The target was a HEAT repeat domain-containing protein from Chitinophagaceae.

Target sequence: MKTHQELFNDLKQKSFSLKIEAIKQLEAVALSEPEIIVAHYPELFELLRSDKPKLKWGVTILISMTVQLAPETVFEQLGLLAEVADGESVIARDHYVKILAYLSAFSNYKETCIPLLLDEVLKSPLNQLPSYAETAAKAIEKEDAQQLSAIITARLPEISDWPPKTKRLEKVLKTLKIK

Starting nanobody (VHH) binder, numbered sequentially along the chain: QVQLQESGGGLVMTGGSLRLSCAVSGRTFNRLTIAWFRQAPGKEREFVSGMNVIVGRTYSADSVKDRFTISRDKTKNTVYLQMNSLKPEDTAVYYCAATRGIFPSLISLPGEYDYWGQGTQVTVSS

The two are predicted to dock like this:
């Protein structure tokens, strides 16, 4: 079993497969000892600039799992996280949405993060639309419910062929109306 | 308070290029959405291009999206509008505007912007 130091040393190697294997093992570290992940945030954020999609989305997962320990640092790096999410990776986008929803709970960050979160619902892939709508609905307060309701209402026709997804969105709309 | 100062306007021939700058005062630069609007004589202000500064996402009017590029320099607290392949119909006063926390669906609406620069004239001659 590799030590934490050995895993982070592997992230410095040229071998892509060593880096990916290290990222996977660091997921367990993120669960049990998230402060170790945060201590290496400078390295991890630098890896988001890689041209290797699997490396970038693996790092996004680690950041998403540990944002609660360093919300200001993650907020300051939202540009890199958004860029990775705007790529073709559903995994990276899912975790970016989770990060935005988490940061939206902070008065410091909600004014910036709530519009970004609702933009992710607006442009969400069809498969992820119910999940992103549900996540956004939990994160927003009464003042933003009308905007989210408008987005969901406009997008309902796109998924009308999928009753379970339509039902999830209609339930979200009902929840927003009660807020 | 946020203060905005435009520069870089001027006279240019059709097909030419200009780069406009919008310098932003204060520590809030990263929290802003910044947009360029333009107003030709006798016309309403028209959205040109905008940016959510912290994430770098950009939005442009269809009429300019393949010719104009908005960018930022966080170290100088400045947003740029690079205008290429200029046409006489681009002649206008260009305004930099800013606000906090705007929904992307509203980015083109001048009434959503709290802070405005003085404007810089761009004139494109035949």
């Amino acid at each position: 079993m590799k030590t934490h130091q050995e895993l982070f040393n592997d992230l410095k190697q040229k071998s892509f497969s060593l880096k990916i294997e290290a990222i996977k093992q660091l997921e367990a570290v993120a669960l049990s000892e998230p402060e170790i992940i945060v201590a290496h945030y400078p390295e991890l954020f630098e890896l988001l600039r890689s041209d290797k999609p699997k490396l970038k989305w693996g790092v996004t997962i680690l950041i998403s799992m540990t944002v609660q320990l360093a919300p200001e640092t993650v907020f300051e790096q939202l540009g890199l996280l958004a860029e990775v999410a705007d790529g073709e990776s559903v995994i990276a986008r899912d975790h970016y949405v989770k990060i935005l929803a988490y940061l939206s709970a902070f008065s410091n960050y909600k004014e910036t993060c709530i519009p970004l979160l609702l933009d992710e619902v607006l442009k969400s892939p069809l498969n992820q639309l119910p999940s992103y709508a549900e996540t956004a609905a939990k994160a927003i307060e009464k003042e933003d419910a009308q905007q989210l309701s408008a987005i969901i209402t406009a997008r309902l026709p796109e998924i009308s062929d999928w009753p379970p997804k339509t039902k999830r969105l209609e339930k979200v709309l009902k929840t927003l109306k009660i807020k | 308070q946020v203060q905005l100062q435009e520069s870089g306007g001027g006279l240019v021939m059709t097909g030419g290029s200009l780069r406009l700058s919008c310098a932003v005062s204060g520590r809030t630069f990263n929290r802003l959405t910044i947009a360029w609007f333009r107003q030709a004589p006798g016309k309403e202000r028209e959205f040109v291009s905008g940016m959510n500064v912290i994430v770098g996402r950009t939005y442009s009017a269809d009429s300019v999206k393949d010719r104009f590029t908005i960018s930022r320099d966080k170290t100088k607290n400045t947003v740029y509008l690079q205008m290429n392949s200029l046409k006489p119909e681009d002649t206008a006063v260009y305004y930099c505007a800013a606000t906090r926390g705007i929904f992307p669906s509203l980015i083109s609406l001048p009434g959503e912007y709290d802070y405005w620069g003085q404007g810089t004239q761009v004139t494109v001659s035949s």

All structures and outcomes here were predicted by computation, and none was measured experimentally.

## Mutant 1

In p.Arg31His+p.Phe103Tyr, two binder loops changed. Arg31 in CDR1 had touched target Phe75 and hydrogen-bonded to the target's Asn108 backbone, while Phe103 in CDR3 had rested on target Pro115, Leu118 and Gln147. Predicted binding surpassed that of the starting design, and this mutant became the parent for further substitutions.

His31 contacted target Phe75 and Tyr109 and made a backbone hydrogen bond to target Thr112. Tyr103 kept the old ring's contacts and added a hydrogen bond to target Asp144. Pairing a hydroxyl with that carboxylate plausibly helped, although this mutant did not separate the two substitutions.

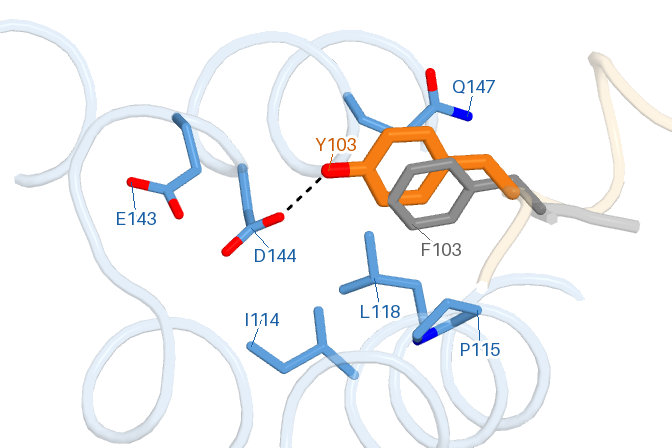
The p.Phe103Tyr site, with the old side chain gray, the new one orange, and target residues including Pro115, Leu118 and Asp144 blue. These views use one predicted model apiece and draw its polar contacts as dashes; only those that persist from model to model count as bonds in the text.

## Mutant 2

The substitution p.Gly101Pro replaced a CDR3 glycine that had grazed target Glu111 and Pro115. With it, the binder was expected to bind less tightly, and the parent was kept.

Pro101 lay against target Glu111 and Thr112, but binder His31 lost target Tyr109 and Thr112, and binder Ile54 lost target Glu76. Proline restricts the backbone and may have shifted how the neighboring loops sat.

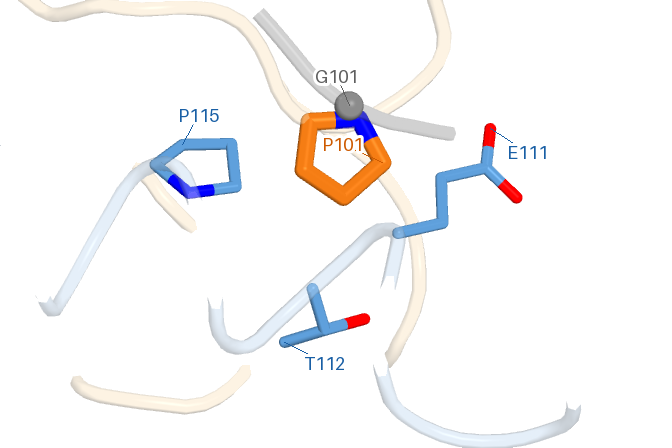
The p.Gly101Pro site with target Glu111, Thr112 and Pro115.

## Mutant 3

Before p.Asn30Val+p.Arg57Lys, Asn30 in CDR1 had only brushed target Phe75 and Thr112. Arg57 in CDR2 had formed salt bridges with target Asp86, Asp119 and Glu120. The takeaway was that predicted binding deteriorated sharply, so neither substitution was retained.

The mutant could not be placed reliably on the target. Lysine keeps the charge but may bridge the acidic cluster less well than arginine's broad guanidinium group. Val30 could also have contributed.

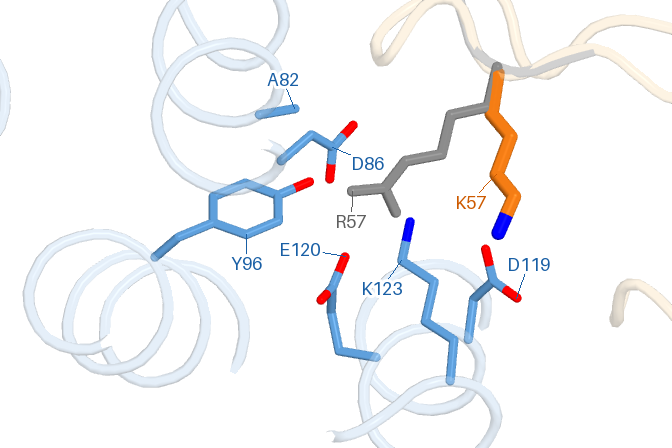
The p.Arg57Lys site, with the mutant overlaid on the parent's pose, near target Asp86, Asp119 and Glu120.

## Mutant 4

The pair p.Asn52Tyr+p.Ser105Tyr enlarged CDR2 Asn52, which had touched target Leu116, and CDR3 Ser105, which had scarcely reached target Gln147. The binder ended up binding better in the prediction and became the new parent.

Tyr52 stayed on target Leu116, while Tyr105 reached target Leu122, Ala150 and Ile151. Covering this hydrophobic helical surface may have outweighed the loss of binder His31's contacts with target Tyr109 and Thr112, though each tyrosine's share was unresolved.

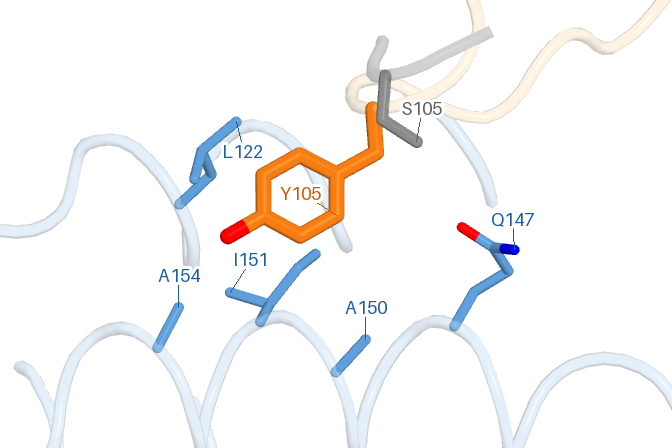
The p.Ser105Tyr site with target Leu122, Gln147, Ala150 and Ile151.

## Mutant 5

In p.Ile54Phe, a ring replaced the CDR2 isoleucine that had leaned on target Phe75 and Leu78. The prediction left the binder about as potent at binding as the parent, which was kept.

Phe54 held both contacts and added target Thr112, while binder Tyr105 lost target Ile151. This nonpolar patch apparently accepted either hydrophobic side chain without rewarding extra size.

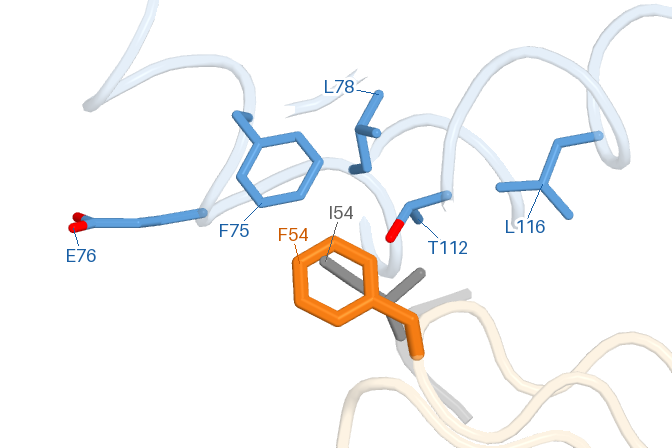
The p.Ile54Phe site with target Phe75, Leu78 and Thr112.

## Mutant 6

The substitutions p.Tyr52Gln+p.Arg100Leu removed the CDR2 ring on target Leu116 and the CDR3 arginine salt-bridged to target Glu111. Where they were made, computed affinity fell steeply, and both were dropped.

Gln52 hardly met target Leu116, and Leu100 touched target Glu111 without pairing its charge. Binder Tyr59 also lost its hydrogen bond to target Asp119. Weaker hydrophobic contact, the missing polar interactions or both could have been responsible.

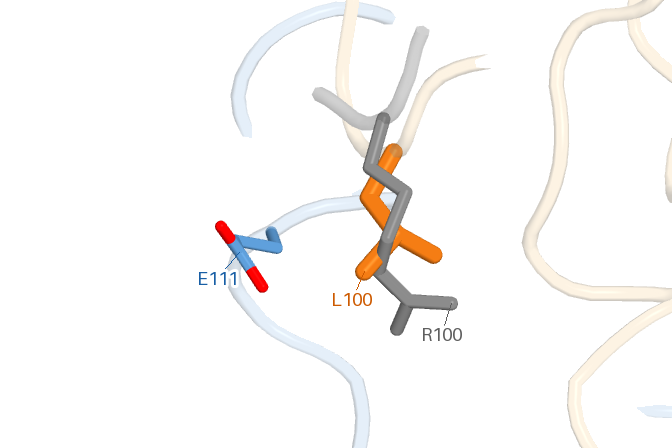
The p.Arg100Leu site with target Glu111.

## Mutant 7

Before p.Val55Tyr, the CDR2 valine had nestled among target Leu78, Ala82 and Leu116. Predicted binding by the mutant trailed far behind the parent's, so Val55 stayed.

No dependable binding arrangement emerged. A hydrophobic recess suited to valine probably lacked room for tyrosine.

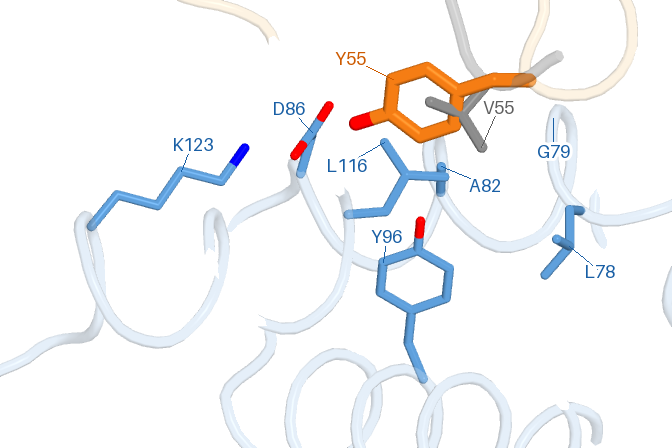
The p.Val55Tyr site with target Leu78, Ala82 and Leu116.

## Mutant 8

The reversion p.Tyr103Phe removed the hydroxyl from the CDR3 ring that had contacted target Leu118, Asp144 and Gln147 and hydrogen-bonded to Asp144. With it, the binder was expected to bind far less tightly, and Tyr103 was retained.

Phe103 touched target Pro115, Leu118 and Gln147 but not Asp144, and binder Tyr105 left target Ala150 and Ile151. The hydroxyl may therefore have helped seat the loop, beyond supplying a hydrogen bond.

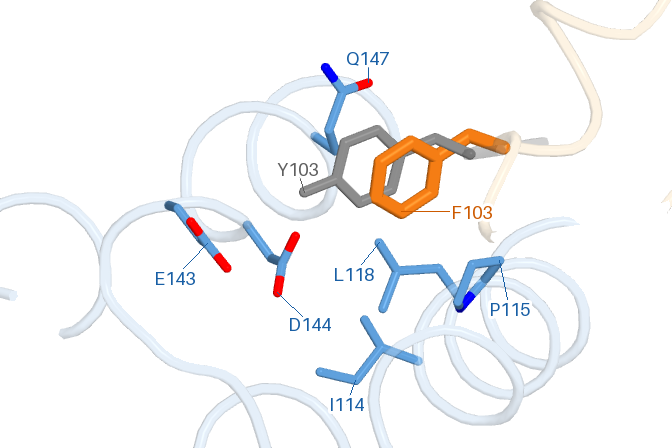
The p.Tyr103Phe site with target Pro115, Leu118, Asp144 and Gln147.

## Mutant 9

In p.Tyr59Ile+p.Tyr103Phe, the same reversion beside target Asp144 accompanied a CDR2 change. Binder Tyr59 had touched target Asp119 and Leu122, hydrogen-bonding to the former. The takeaway was a severe deterioration in predicted binding, and the parent stood.

The modelled complex was too uncertain to assign contacts. Both substitutions removed hydroxyls facing aspartates, but the reversion was already costly alone, so Ile59's effect remained unknown.

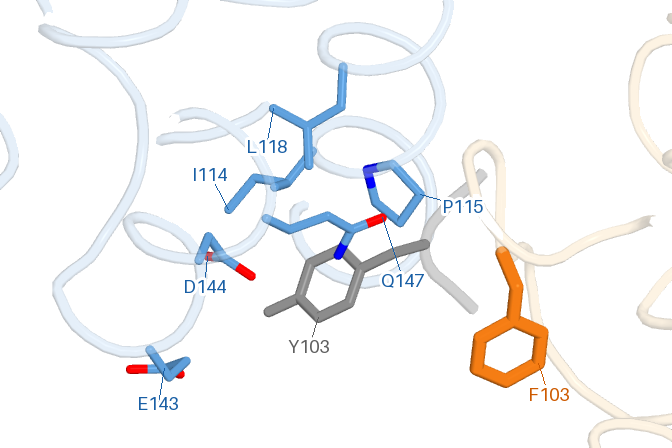
The p.Tyr103Phe site in the double mutant, with target Leu118, Asp144 and Gln147.

## Mutant 10

The substitution p.Tyr103Glu put an acid where the binder's ring had met target Leu118, Asp144 and Gln147. The binder ended up binding worse in the model and was set aside.

Glu103 kept target Leu118 and Gln147 but lost Asp144. Its carboxylate probably repelled that aspartate and could not replace tyrosine as a hydrogen-bond donor.

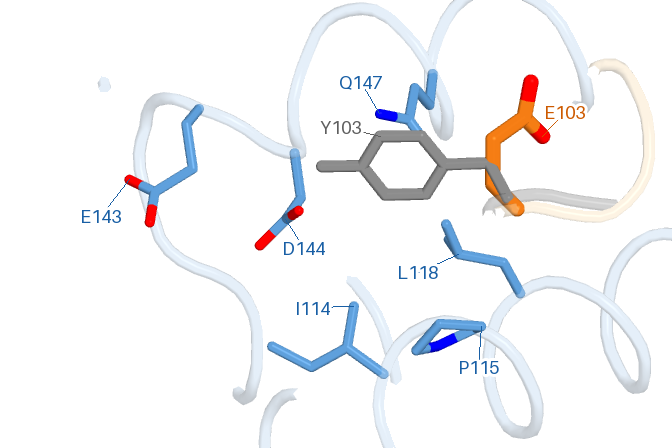
The p.Tyr103Glu site with target Leu118, Glu143, Asp144 and Gln147.

## Mutant 11

The pair p.Ile54Phe+p.Tyr103His altered the binder's contacts with target Phe75 and Leu78 and with target Leu118, Asp144 and Gln147, respectively. It was predicted to render the binder much less potent at binding and was not carried forward.

Phe54 again added target Thr112, and His103 preserved tyrosine's partners, including the hydrogen bond. These contacts did not explain the loss.

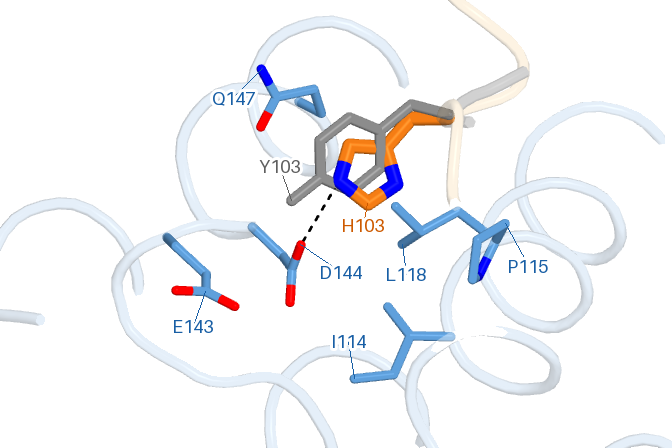
The p.Tyr103His site in the double mutant, with target Leu118, Asp144 and Gln147.

## Mutant 12

In p.Tyr103Pro+p.Tyr105Ser, CDR3 gave up one ring on target Leu118, Asp144 and Gln147 and another on target Leu122, Ala150 and Ile151. Where these substitutions were made, predicted affinity declined, so both tyrosines stayed.

Pro103 touched only target Gln147, to which Ser105 hydrogen-bonded. Reduced hydrophobic coverage was a likely cost, though the contacts did not show why this was milder than p.Tyr103Phe.

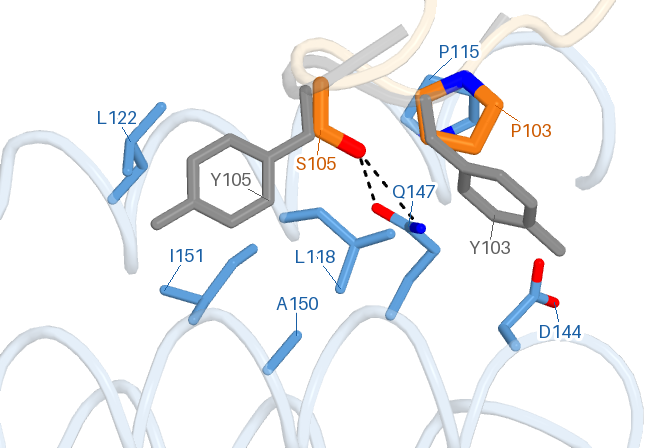
The p.Tyr103Pro+p.Tyr105Ser sites with target Leu118, Leu122, Asp144, Gln147 and Ile151.

## Mutant 13

Here p.Tyr103His alone replaced the CDR3 tyrosine lying against target Leu118, Asp144 and Gln147. Modelled binding trailed that of the parent, which was retained.

His103 kept target Leu118, Gln147 and the hydrogen bond to Asp144, but no longer packed against that aspartate. The bond alone thus seemed insufficient, and tyrosine's reach and shape probably mattered too. The penalty was smaller than with p.Ile54Phe added, suggesting that Phe54 was not neutral in every background.

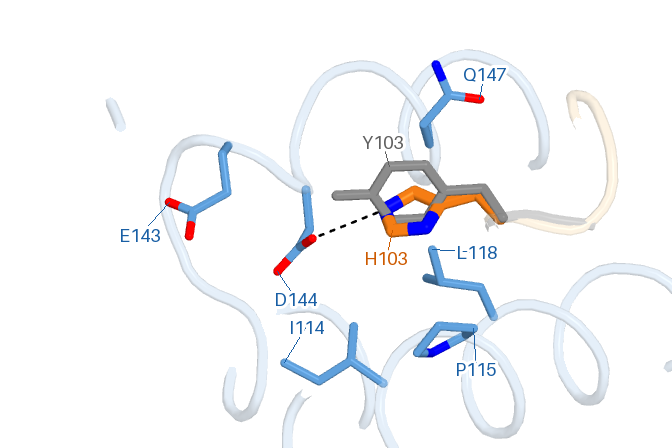
The p.Tyr103His site with target Leu118, Asp144 and Gln147.

## Mutant 14

The substitution p.Arg57Met removed the CDR2 charge that had bridged target Asp86, Asp119 and Glu120 while sitting near target Arg93. With it, the binder was expected to bind far less tightly, so Arg57 stayed.

No trustworthy placement was obtained. Pairing with the acids probably outweighed any repulsion from the nearby positive charge, and neutral methionine could not supply it.

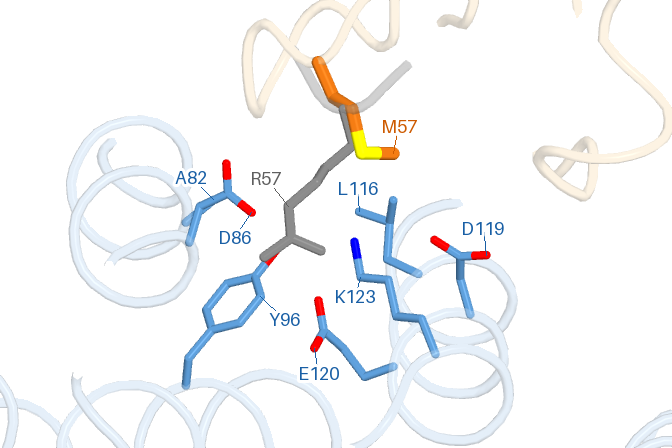
The p.Arg57Met site with target Asp86, Asp119, Glu120 and Lys123.

## Mutant 15

In p.Glu112Pro, proline replaced a binder CDR3 glutamate that had made no lasting contact with the target. The takeaway was that predicted binding improved, and the substitution was kept.

Pro112 made no lasting contact either, so the interface offered no explanation. Proline might have stiffened the loop, or losing a negative charge might have suited this acidic site.

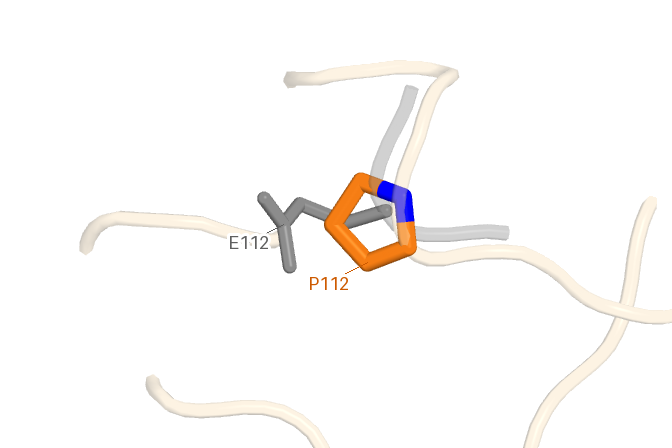
The p.Glu112Pro site, with no target residue near enough to draw.

## Best design and target preferences

The best design was mutant 15, carrying p.Arg31His+p.Asn52Tyr+p.Phe103Tyr+p.Ser105Tyr+p.Glu112Pro. It was predicted to bind far better than the starting design, with a confidently modelled interface.

Final sequence: QVQLQESGGGLVMTGGSLRLSCAVSGRTFNHLTIAWFRQAPGKEREFVSGMYVIVGRTYSADSVKDRFTISRDKTKNTVYLQMNSLKPEDTAVYYCAATRGIYPYLISLPGPYDYWGQGTQVTVSS

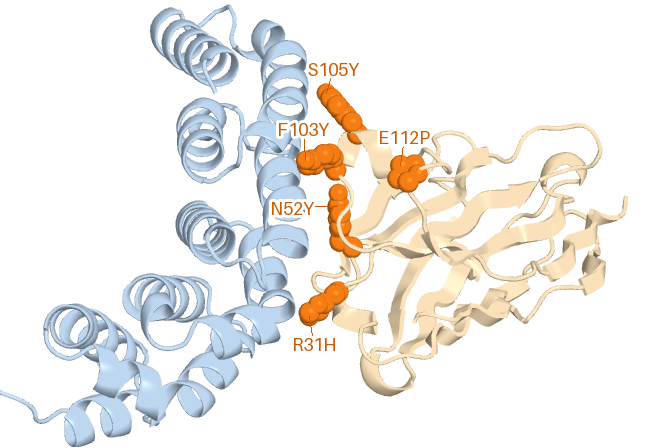
The whole final complex, with the target pale blue, the binder pale orange, and side chains that differ from the start as orange spheres.

In the binder's CDR2, the predictions favored arginine at 57 against the acidic cluster around target Asp86 and Glu120, a compact valine at 55, and a hydrophobic residue at 54. In CDR3, they favored tyrosine at 103, combining ring contact with a hydrogen bond to target Asp144, and proline at 112, outside the direct interface.

Binder His31 on target Phe75, Tyr52 on target Leu116, and Tyr105 on target Leu122, Ala150 and Ile151 were supported only by paired substitutions. So were binder Tyr59 on target Asp119 and Arg100 on target Glu111.

The predictions argued against methionine at binder position 57, and possibly lysine too. They also favored avoiding a bulky tyrosine at 55, proline at 101, and phenylalanine, histidine or glutamate in place of Tyr103.